Scientist: The target is coenzyme PQQ synthesis D from Desulfocurvibacter africanus, or possibly one domain of it: MRLSKRNTVTHPQLSRKEALAYKPVISREVMTERTEAGLVRILYPIAIKPWLAGLAKRLSLKDQKSMLRTLELDAMGSTVWDWLDGHNTVHGLATKLAEHYGLHEREAEVSMSAFLRELGRRGIIGLAR

The starting minibinder is: DNLTDPALGIRLLEDLGDESQTYLLNLASGEIWTLKIERIADGKFRLTFININDKGERSTPKMVIKAKSLKEARERFKKAYREVEDDYKRRQQQ

Co-folded model of the target and the binder:
Amino acid sequence: MRLSKRNTVTHPQLSRKEALAYKPVISREVMTERTEAGLVRILYPIAIKPWLAGLAKRLSLKDQKSMLRTLELDAMGSTVWDWLDGHNTVHGLATKLAEHYGLHEREAEVSMSAFLRELGRRGIIGLAR
Amino acid sequence: DNLTDPALGIRLLEDLGDESQTYLLNLASGEIWTLKIERIADGKFRLTFININDKGERSTPKMVIKAKSLKEARERFKKAYREVEDDYKRRQQQ
Repeated sequence: MRLSKRNTVTHPQLSRKEALAYKPVISREVMTERTEAGLVRILYPIAIKPWLAGLAKRLSLKDQKSMLRTLELDAMGSTVWDWLDGHNTVHGLATKLAEHYGLHEREAEVSMSAFLRELGRRGIIGLAR
Repeated sequence: DNLTDPALGIRLLEDLGDESQTYLLNLASGEIWTLKIERIADGKFRLTFININDKGERSTPKMVIKAKSLKEARERFKKAYREVEDDYKRRQQQ
């Protein structure tokens, strides 16, 4: 279960239909592990709040502009992760998901778009044309 | 003996003696955090920060500092924290 999401001001970003032709690329800053069950665990940097960075500096701790967060994917997300090679379009990934899990094409497209959007929000992936 | 300081927005939430203390931090920015200061070994204390009113953030940043006692760890934190908060307030006046 994910945290509730509030409506926000529309961002200058791609529509779902426009994004379908883009190719997700995993950020070079991301590291991955596998659990014993084979699930993907993503380690990715986040920005430390400025006041915490300032506090760390004044405590003579190593300068920390970011910290690593861990996100563990479920089985479906872990399978999709293996397909993110920078060459598959969002549309192609959605088609592959539908075929792999026996999903209706529209359901797979919505699910894939939501998953990739969440990874993008965290800075784990970017979209390339 | 603790970090409580209304002028800095610091209030004690839990006191476990020489092992740990937990505080509410009400920052000048309006952010509300908790801080746990706890002994993890001789001469080492961990500061754990949890933001409790940031709807988009769930990280629990942690810092480890050297201090001979919980008292010293508190004093080091308070000095650094006051400077951070003073800097924020100074920037808001520009």

Where do they meet?

Colleague: The binder's sheet and helix cover a greasy, largely helical patch of the target: W51, L52, L55, A56, L59 and L61. Binder acids pair with the target's K49, R58 and R69 around it. Every structure and binding effect here is computed, not measured.

Scientist: What happens when the binder takes E31→V + R58→K?

Colleague: That variant is predicted to diminish binding. Valine loses E31's salt bridge to target K49, while binder residue 58 grazes target R69 either way. Neither mutation is isolated, so the cause is uncertain.

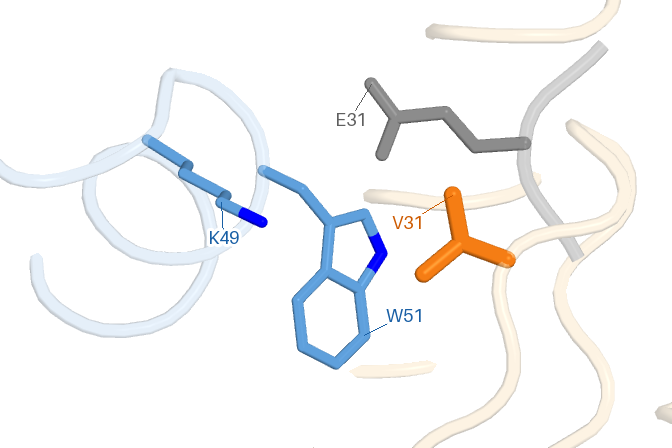
E31→V near target K49 and W51, with the old side chain gray, the new one orange and target residues blue. Here and below, any dashes link polar atoms that lie close in one sampled model; some don't hold up in repeat predictions, and the text doesn't count them.

Scientist: And F49→M + M63→F, both in the sheet?

Colleague: A large boost in binding is predicted, making this the baseline. M49 keeps target W51 and L52 but loses L55. F63 meets the same target residues as the methionine, L52, L55, A56 and L61, and its rigid ring may fill that space better. Binder R58 also gains a backbone hydrogen bond with target T70.

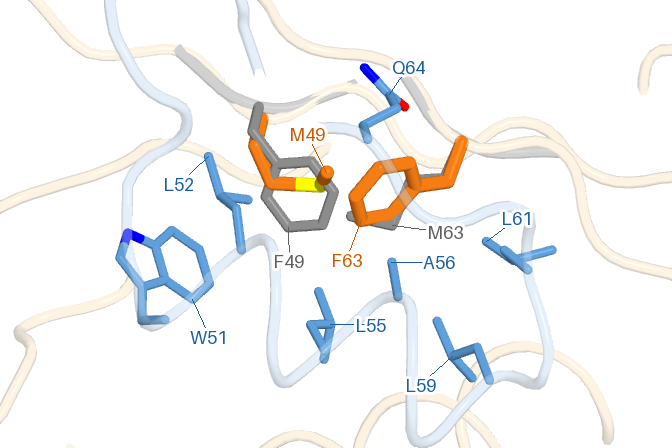
F49→M + M63→F by target W51, L52, L55 and L61, with the old binder laid onto the new pose.

Scientist: What about L25→W + R58→K?

Colleague: They are predicted to diminish binding sharply. Position 25 still touches target W51, and 58 keeps its backbone bond, but binder F63 loses target L52 and L55. The bulky tryptophan may disturb the fit.

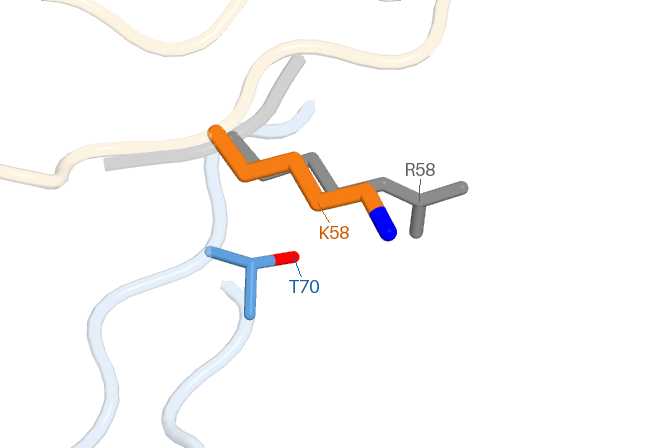
R58→K beside target T70.

Scientist: How does F63→L + E83→N fare?

Colleague: Predicted binding is greatly diminished. Of the ring's target partners, leucine retains only L61, and asparagine on the binder helix cannot keep the salt bridge to target R58. The losses come together, so neither takes the blame alone.

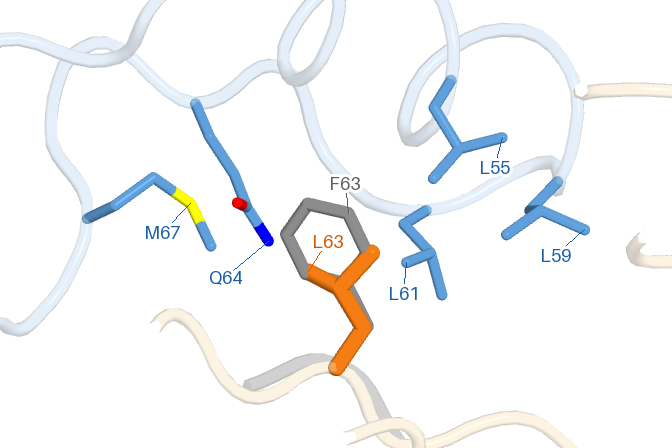
F63→L near target L55, L59 and L61, with the old binder laid onto the new pose.

Scientist: And E38→R + I65→V?

Colleague: The pair is predicted to diminish binding heavily. Binder position 38 has no lasting target contact either way. I65 rests against target L59 and L61, which the shorter valine hardly reaches, so reach may matter here.

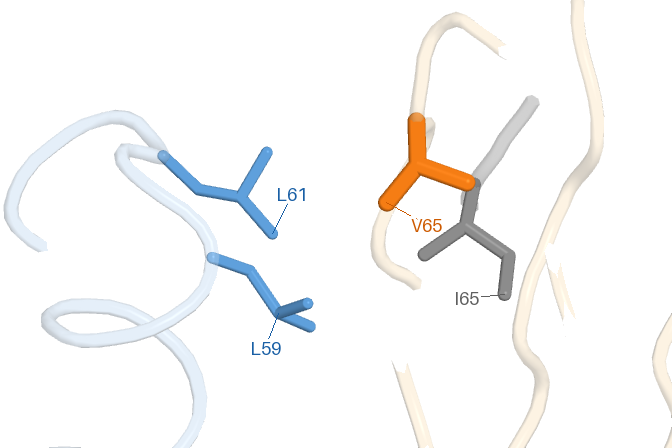
I65→V beside target L59 and L61.

Scientist: What does M49→F + P61→K do?

Colleague: It is predicted to boost binding and becomes the baseline. The restored F49 regains target L55. Where proline touched target L52 and M67, lysine also reaches I48 and Q64, hydrogen bonding to Q64 and the S66 backbone. Binder T60 now pairs backbones with target L68, plausibly because removing proline makes the strand more regular.

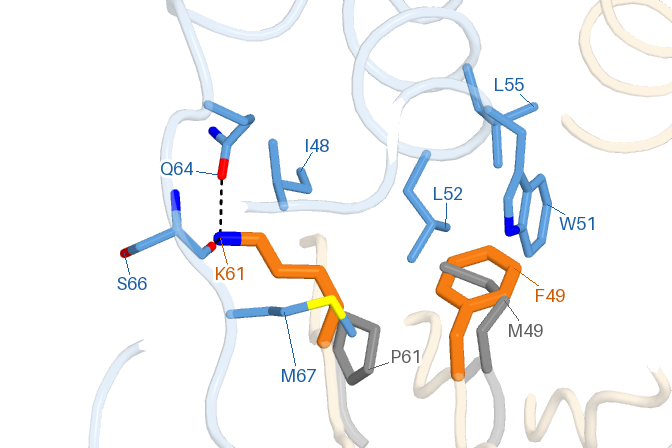
M49→F + P61→K among target I48, W51, L52, L55, Q64, S66 and M67.

Scientist: Then L47→R + R58→K?

Colleague: Predicted binding is about unchanged, so the baseline stays. Binder residue 47 remains on the fringe near target L59, and 58 still bonds to target T70 through its backbone. This tolerance hints that L25→W was the trouble earlier.

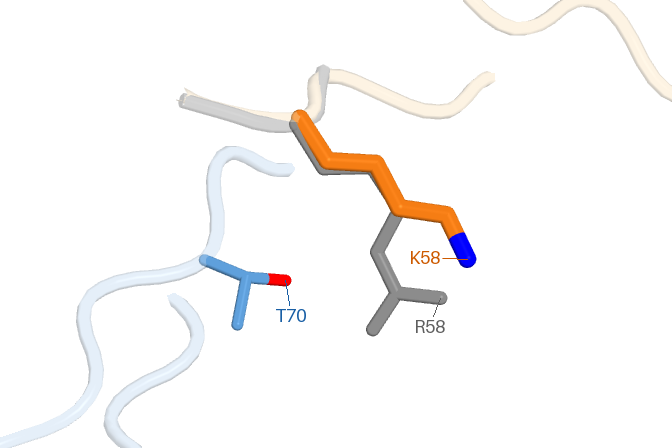
R58→K next to target T70.

Scientist: What about F63→M + E83→Y?

Colleague: No clear change is predicted. Methionine lets go of target L55 and Q64, and tyrosine leans on target R58 without the salt bridge. Both losses seem affordable on this baseline.

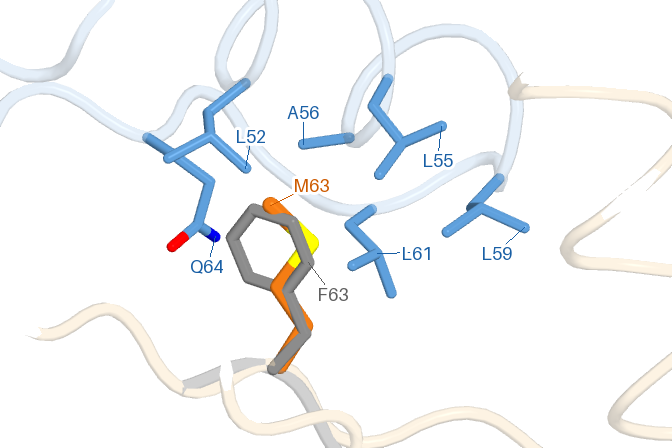
F63→M among target L52, L55, A56, L61 and Q64.

Scientist: And V64→P + V84→A?

Colleague: They leave predicted binding level. Binder position 64 only brushes target L61, before and after. Alanine keeps target R58 but gives up W51, G54 and L55, and the contacts don't explain why that costs so little.

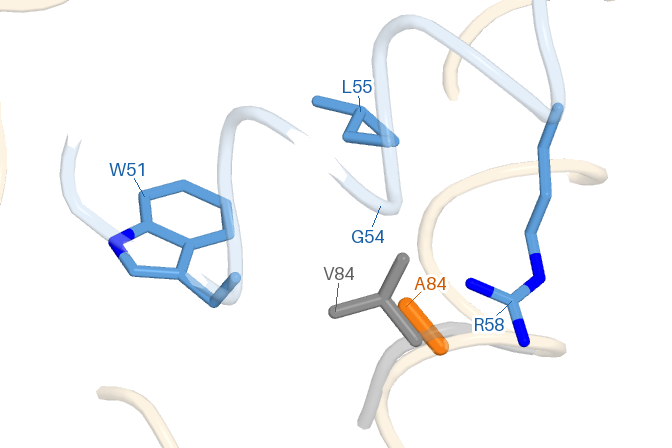
V84→A facing target W51, G54, L55 and R58.

Scientist: How about L27→F + E83→K?

Colleague: Binding is predicted to hold steady. F27 touches target W51 as leucine did. K83 puts a positive charge beside target R58, suggesting the former salt bridge is dispensable.

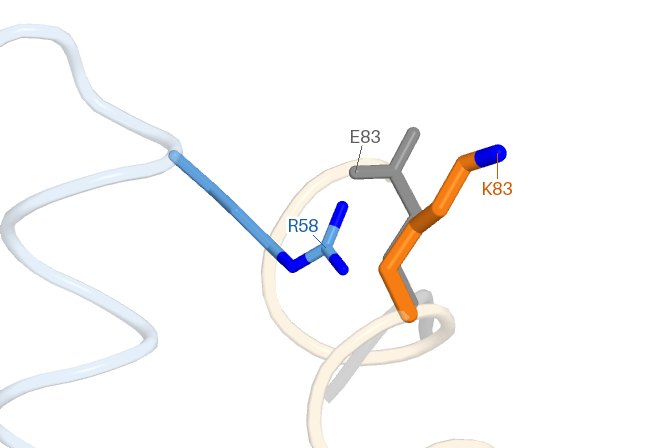
E83→K beside target R58.

Scientist: What comes of F63→M + A80→G?

Colleague: The prediction hardly moves. Methionine again loses target L55 and Q64, and glycine gives up alanine's snug contact with target R58 and L59.

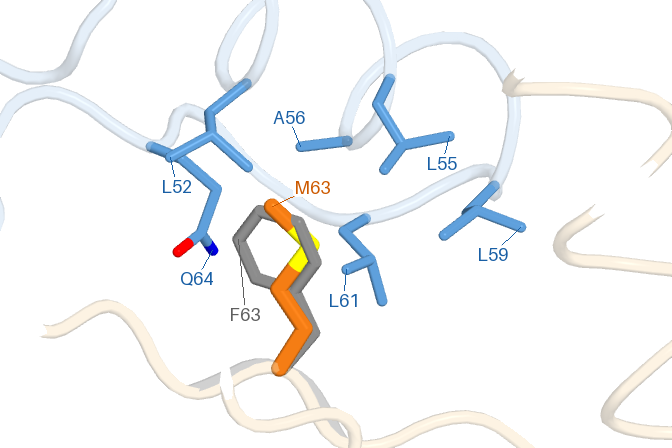
F63→M near target L52, L55, A56 and L61.

Scientist: And E31→I + V84→L?

Colleague: Neither a boost nor a drop is predicted. Leucine covers the same target residues as valine. Isoleucine loses the bridge to target K49, which weakens that explanation for the first variant's decline.

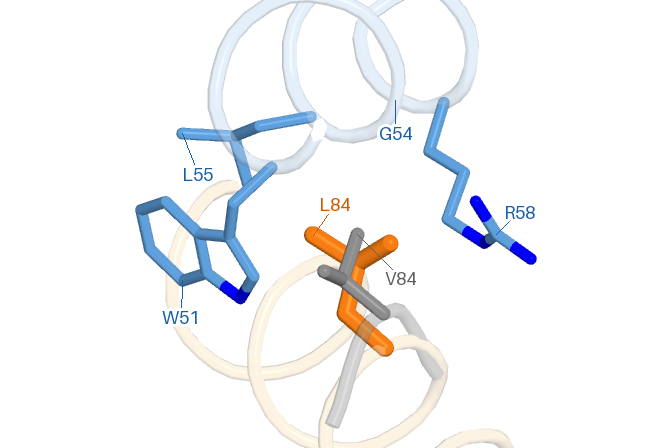
V84→L against target W51, G54, L55 and R58.

Scientist: What about E31→I + F63→L?

Colleague: Predicted binding stays much the same. The bridge to target K49 goes again, and L63 loses target L52 and L55 but holds A56, L61 and Q64. Leucine accompanied a steep fall before, so its effect may depend on the partner mutation or the baseline.

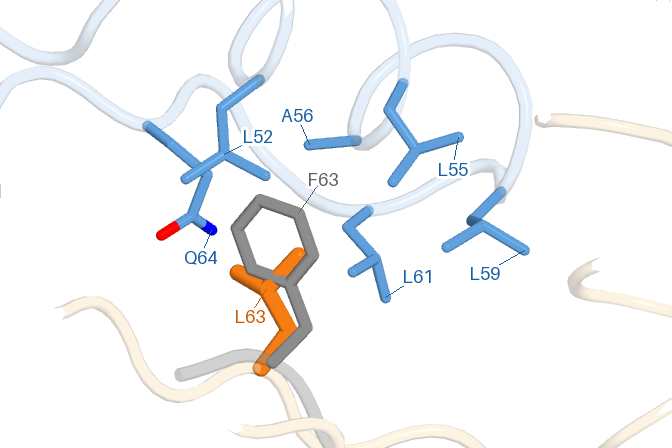
F63→L among target L52, L55, A56, L61 and Q64.

Scientist: And F49→L + E83→K?

Colleague: This variant is predicted to match the baseline. Like methionine, L49 keeps target W51 and L52 without L55. K83 touches target R58 but forms no salt bridge.

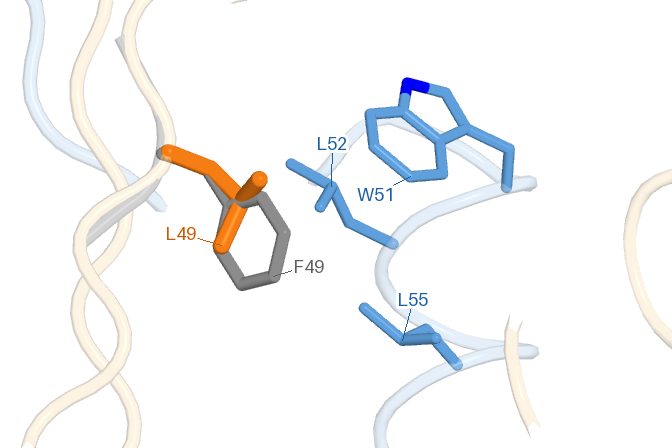
F49→L by target W51, L52 and L55.

Scientist: What does F49→I + R76→W give?

Colleague: It is predicted to diminish binding severely. No reliable bound arrangement emerges, so new contacts can't be read. Branched isoleucine might fit poorly against target W51, L52 and L55, or tryptophan might forfeit R76's hydrogen bond to the target L59 backbone.

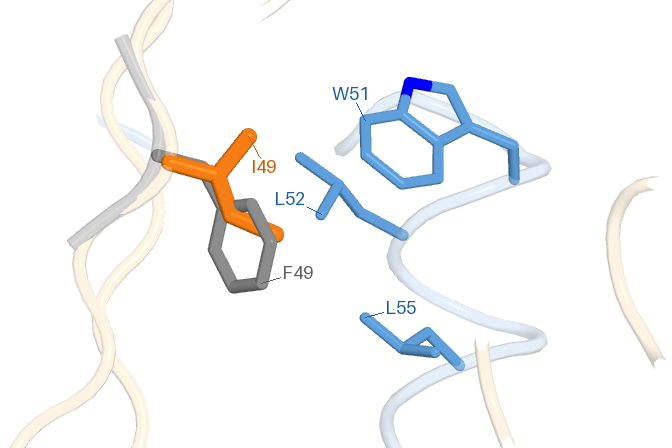
F49→I near target W51, L52 and L55, with the variant laid onto the earlier design's pose.

Scientist: How does W33→Y + D87→Q do?

Colleague: Little changes in predicted binding. The smaller ring keeps target W51 and L52 while losing K49 and M67. Glutamine trades the salt bridge with target R58 for a hydrogen bond.

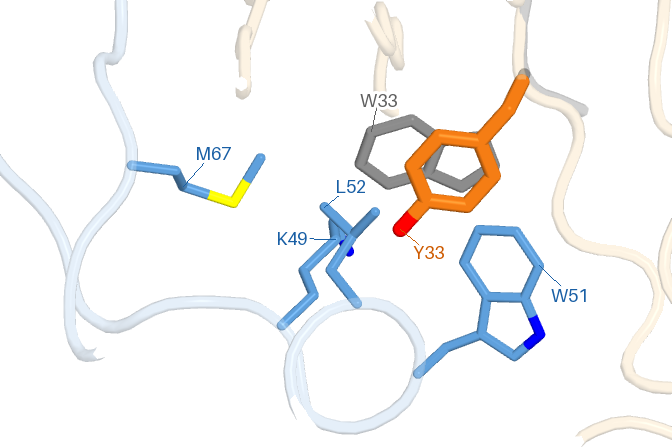
W33→Y near target K49, W51, L52 and M67.

Scientist: And R58→Q + F63→M?

Colleague: The predicted effect is about neutral. Binder Q58 preserves the backbone bond with target T70, and methionine keeps all the ring's partners except target Q64.

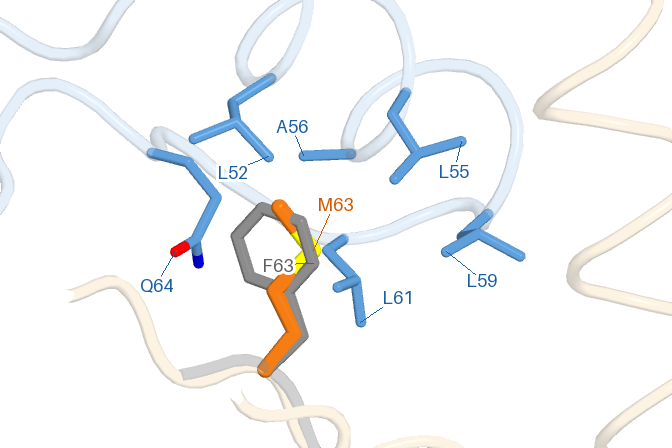
F63→M beside target L52, L55, A56, L61 and Q64.

Scientist: What about R58→E + F63→R?

Colleague: Binding is predicted to stay similar. The backbone bond to target T70 survives the charge reversal. R63 abandons target L52, L55 and A56, but keeps L61 and Q64 and hydrogen bonds to the K62 backbone, which may compensate.

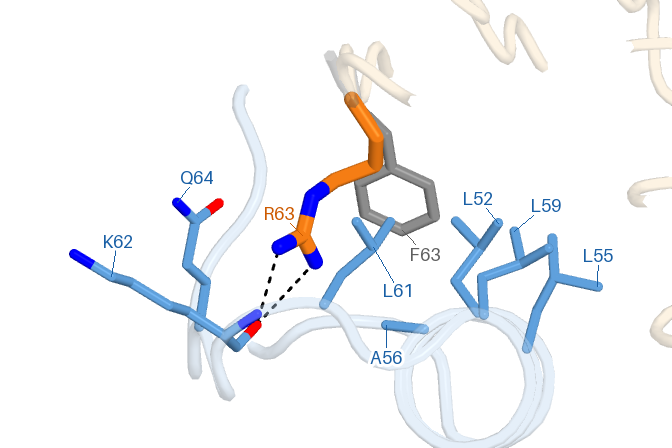
F63→R near target L52, L55, L61, K62 and Q64.

Scientist: Which design is best overall?

Colleague: The one carrying P61→K + M63→F, with F49 restored, is predicted to bind far better than the start: DNLTDPALGIRLLEDLGDESQTYLLNLASGEIWTLKIERIADGKFRLTFININDKGERSTKKFVIKAKSLKEARERFKKAYREVEDDYKRRQQQ

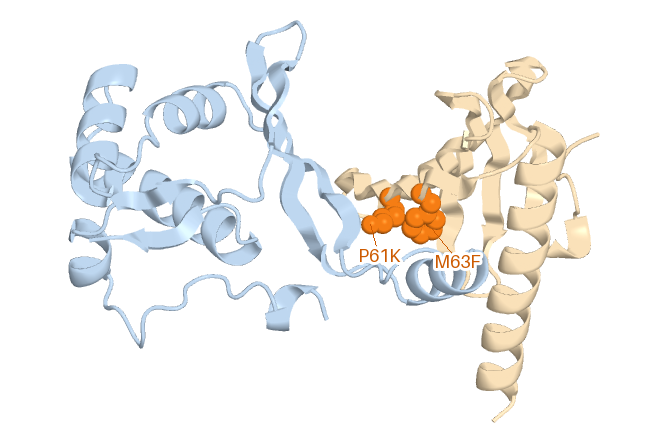
The final complex, with the target pale blue, the binder pale orange and side chains that differ from the start as orange spheres.

Scientist: So what does this target want?

Colleague: The predictions favor hydrophobic cover over target W51, L52, L55 and L61, with an aromatic at binder 33, phenylalanine or a similarly greasy residue at 49, and isoleucine at 65. Phenylalanine at 63 accompanies the largest gain, though that position is forgiving once K61 is present.

They also favor a binder strand pairing with target L68 and T70, with lysine rather than proline at 61 to reach target Q64 and S66. The side chain at binder 58 can vary, and the salt bridges from binder 31, 83 and 87 look individually optional.

The combinations to avoid are those including L25→W or I65→V, along with F49→I + R76→W and F63→L + E83→N. Since mutations always come in pairs, any single residue's role remains an inference.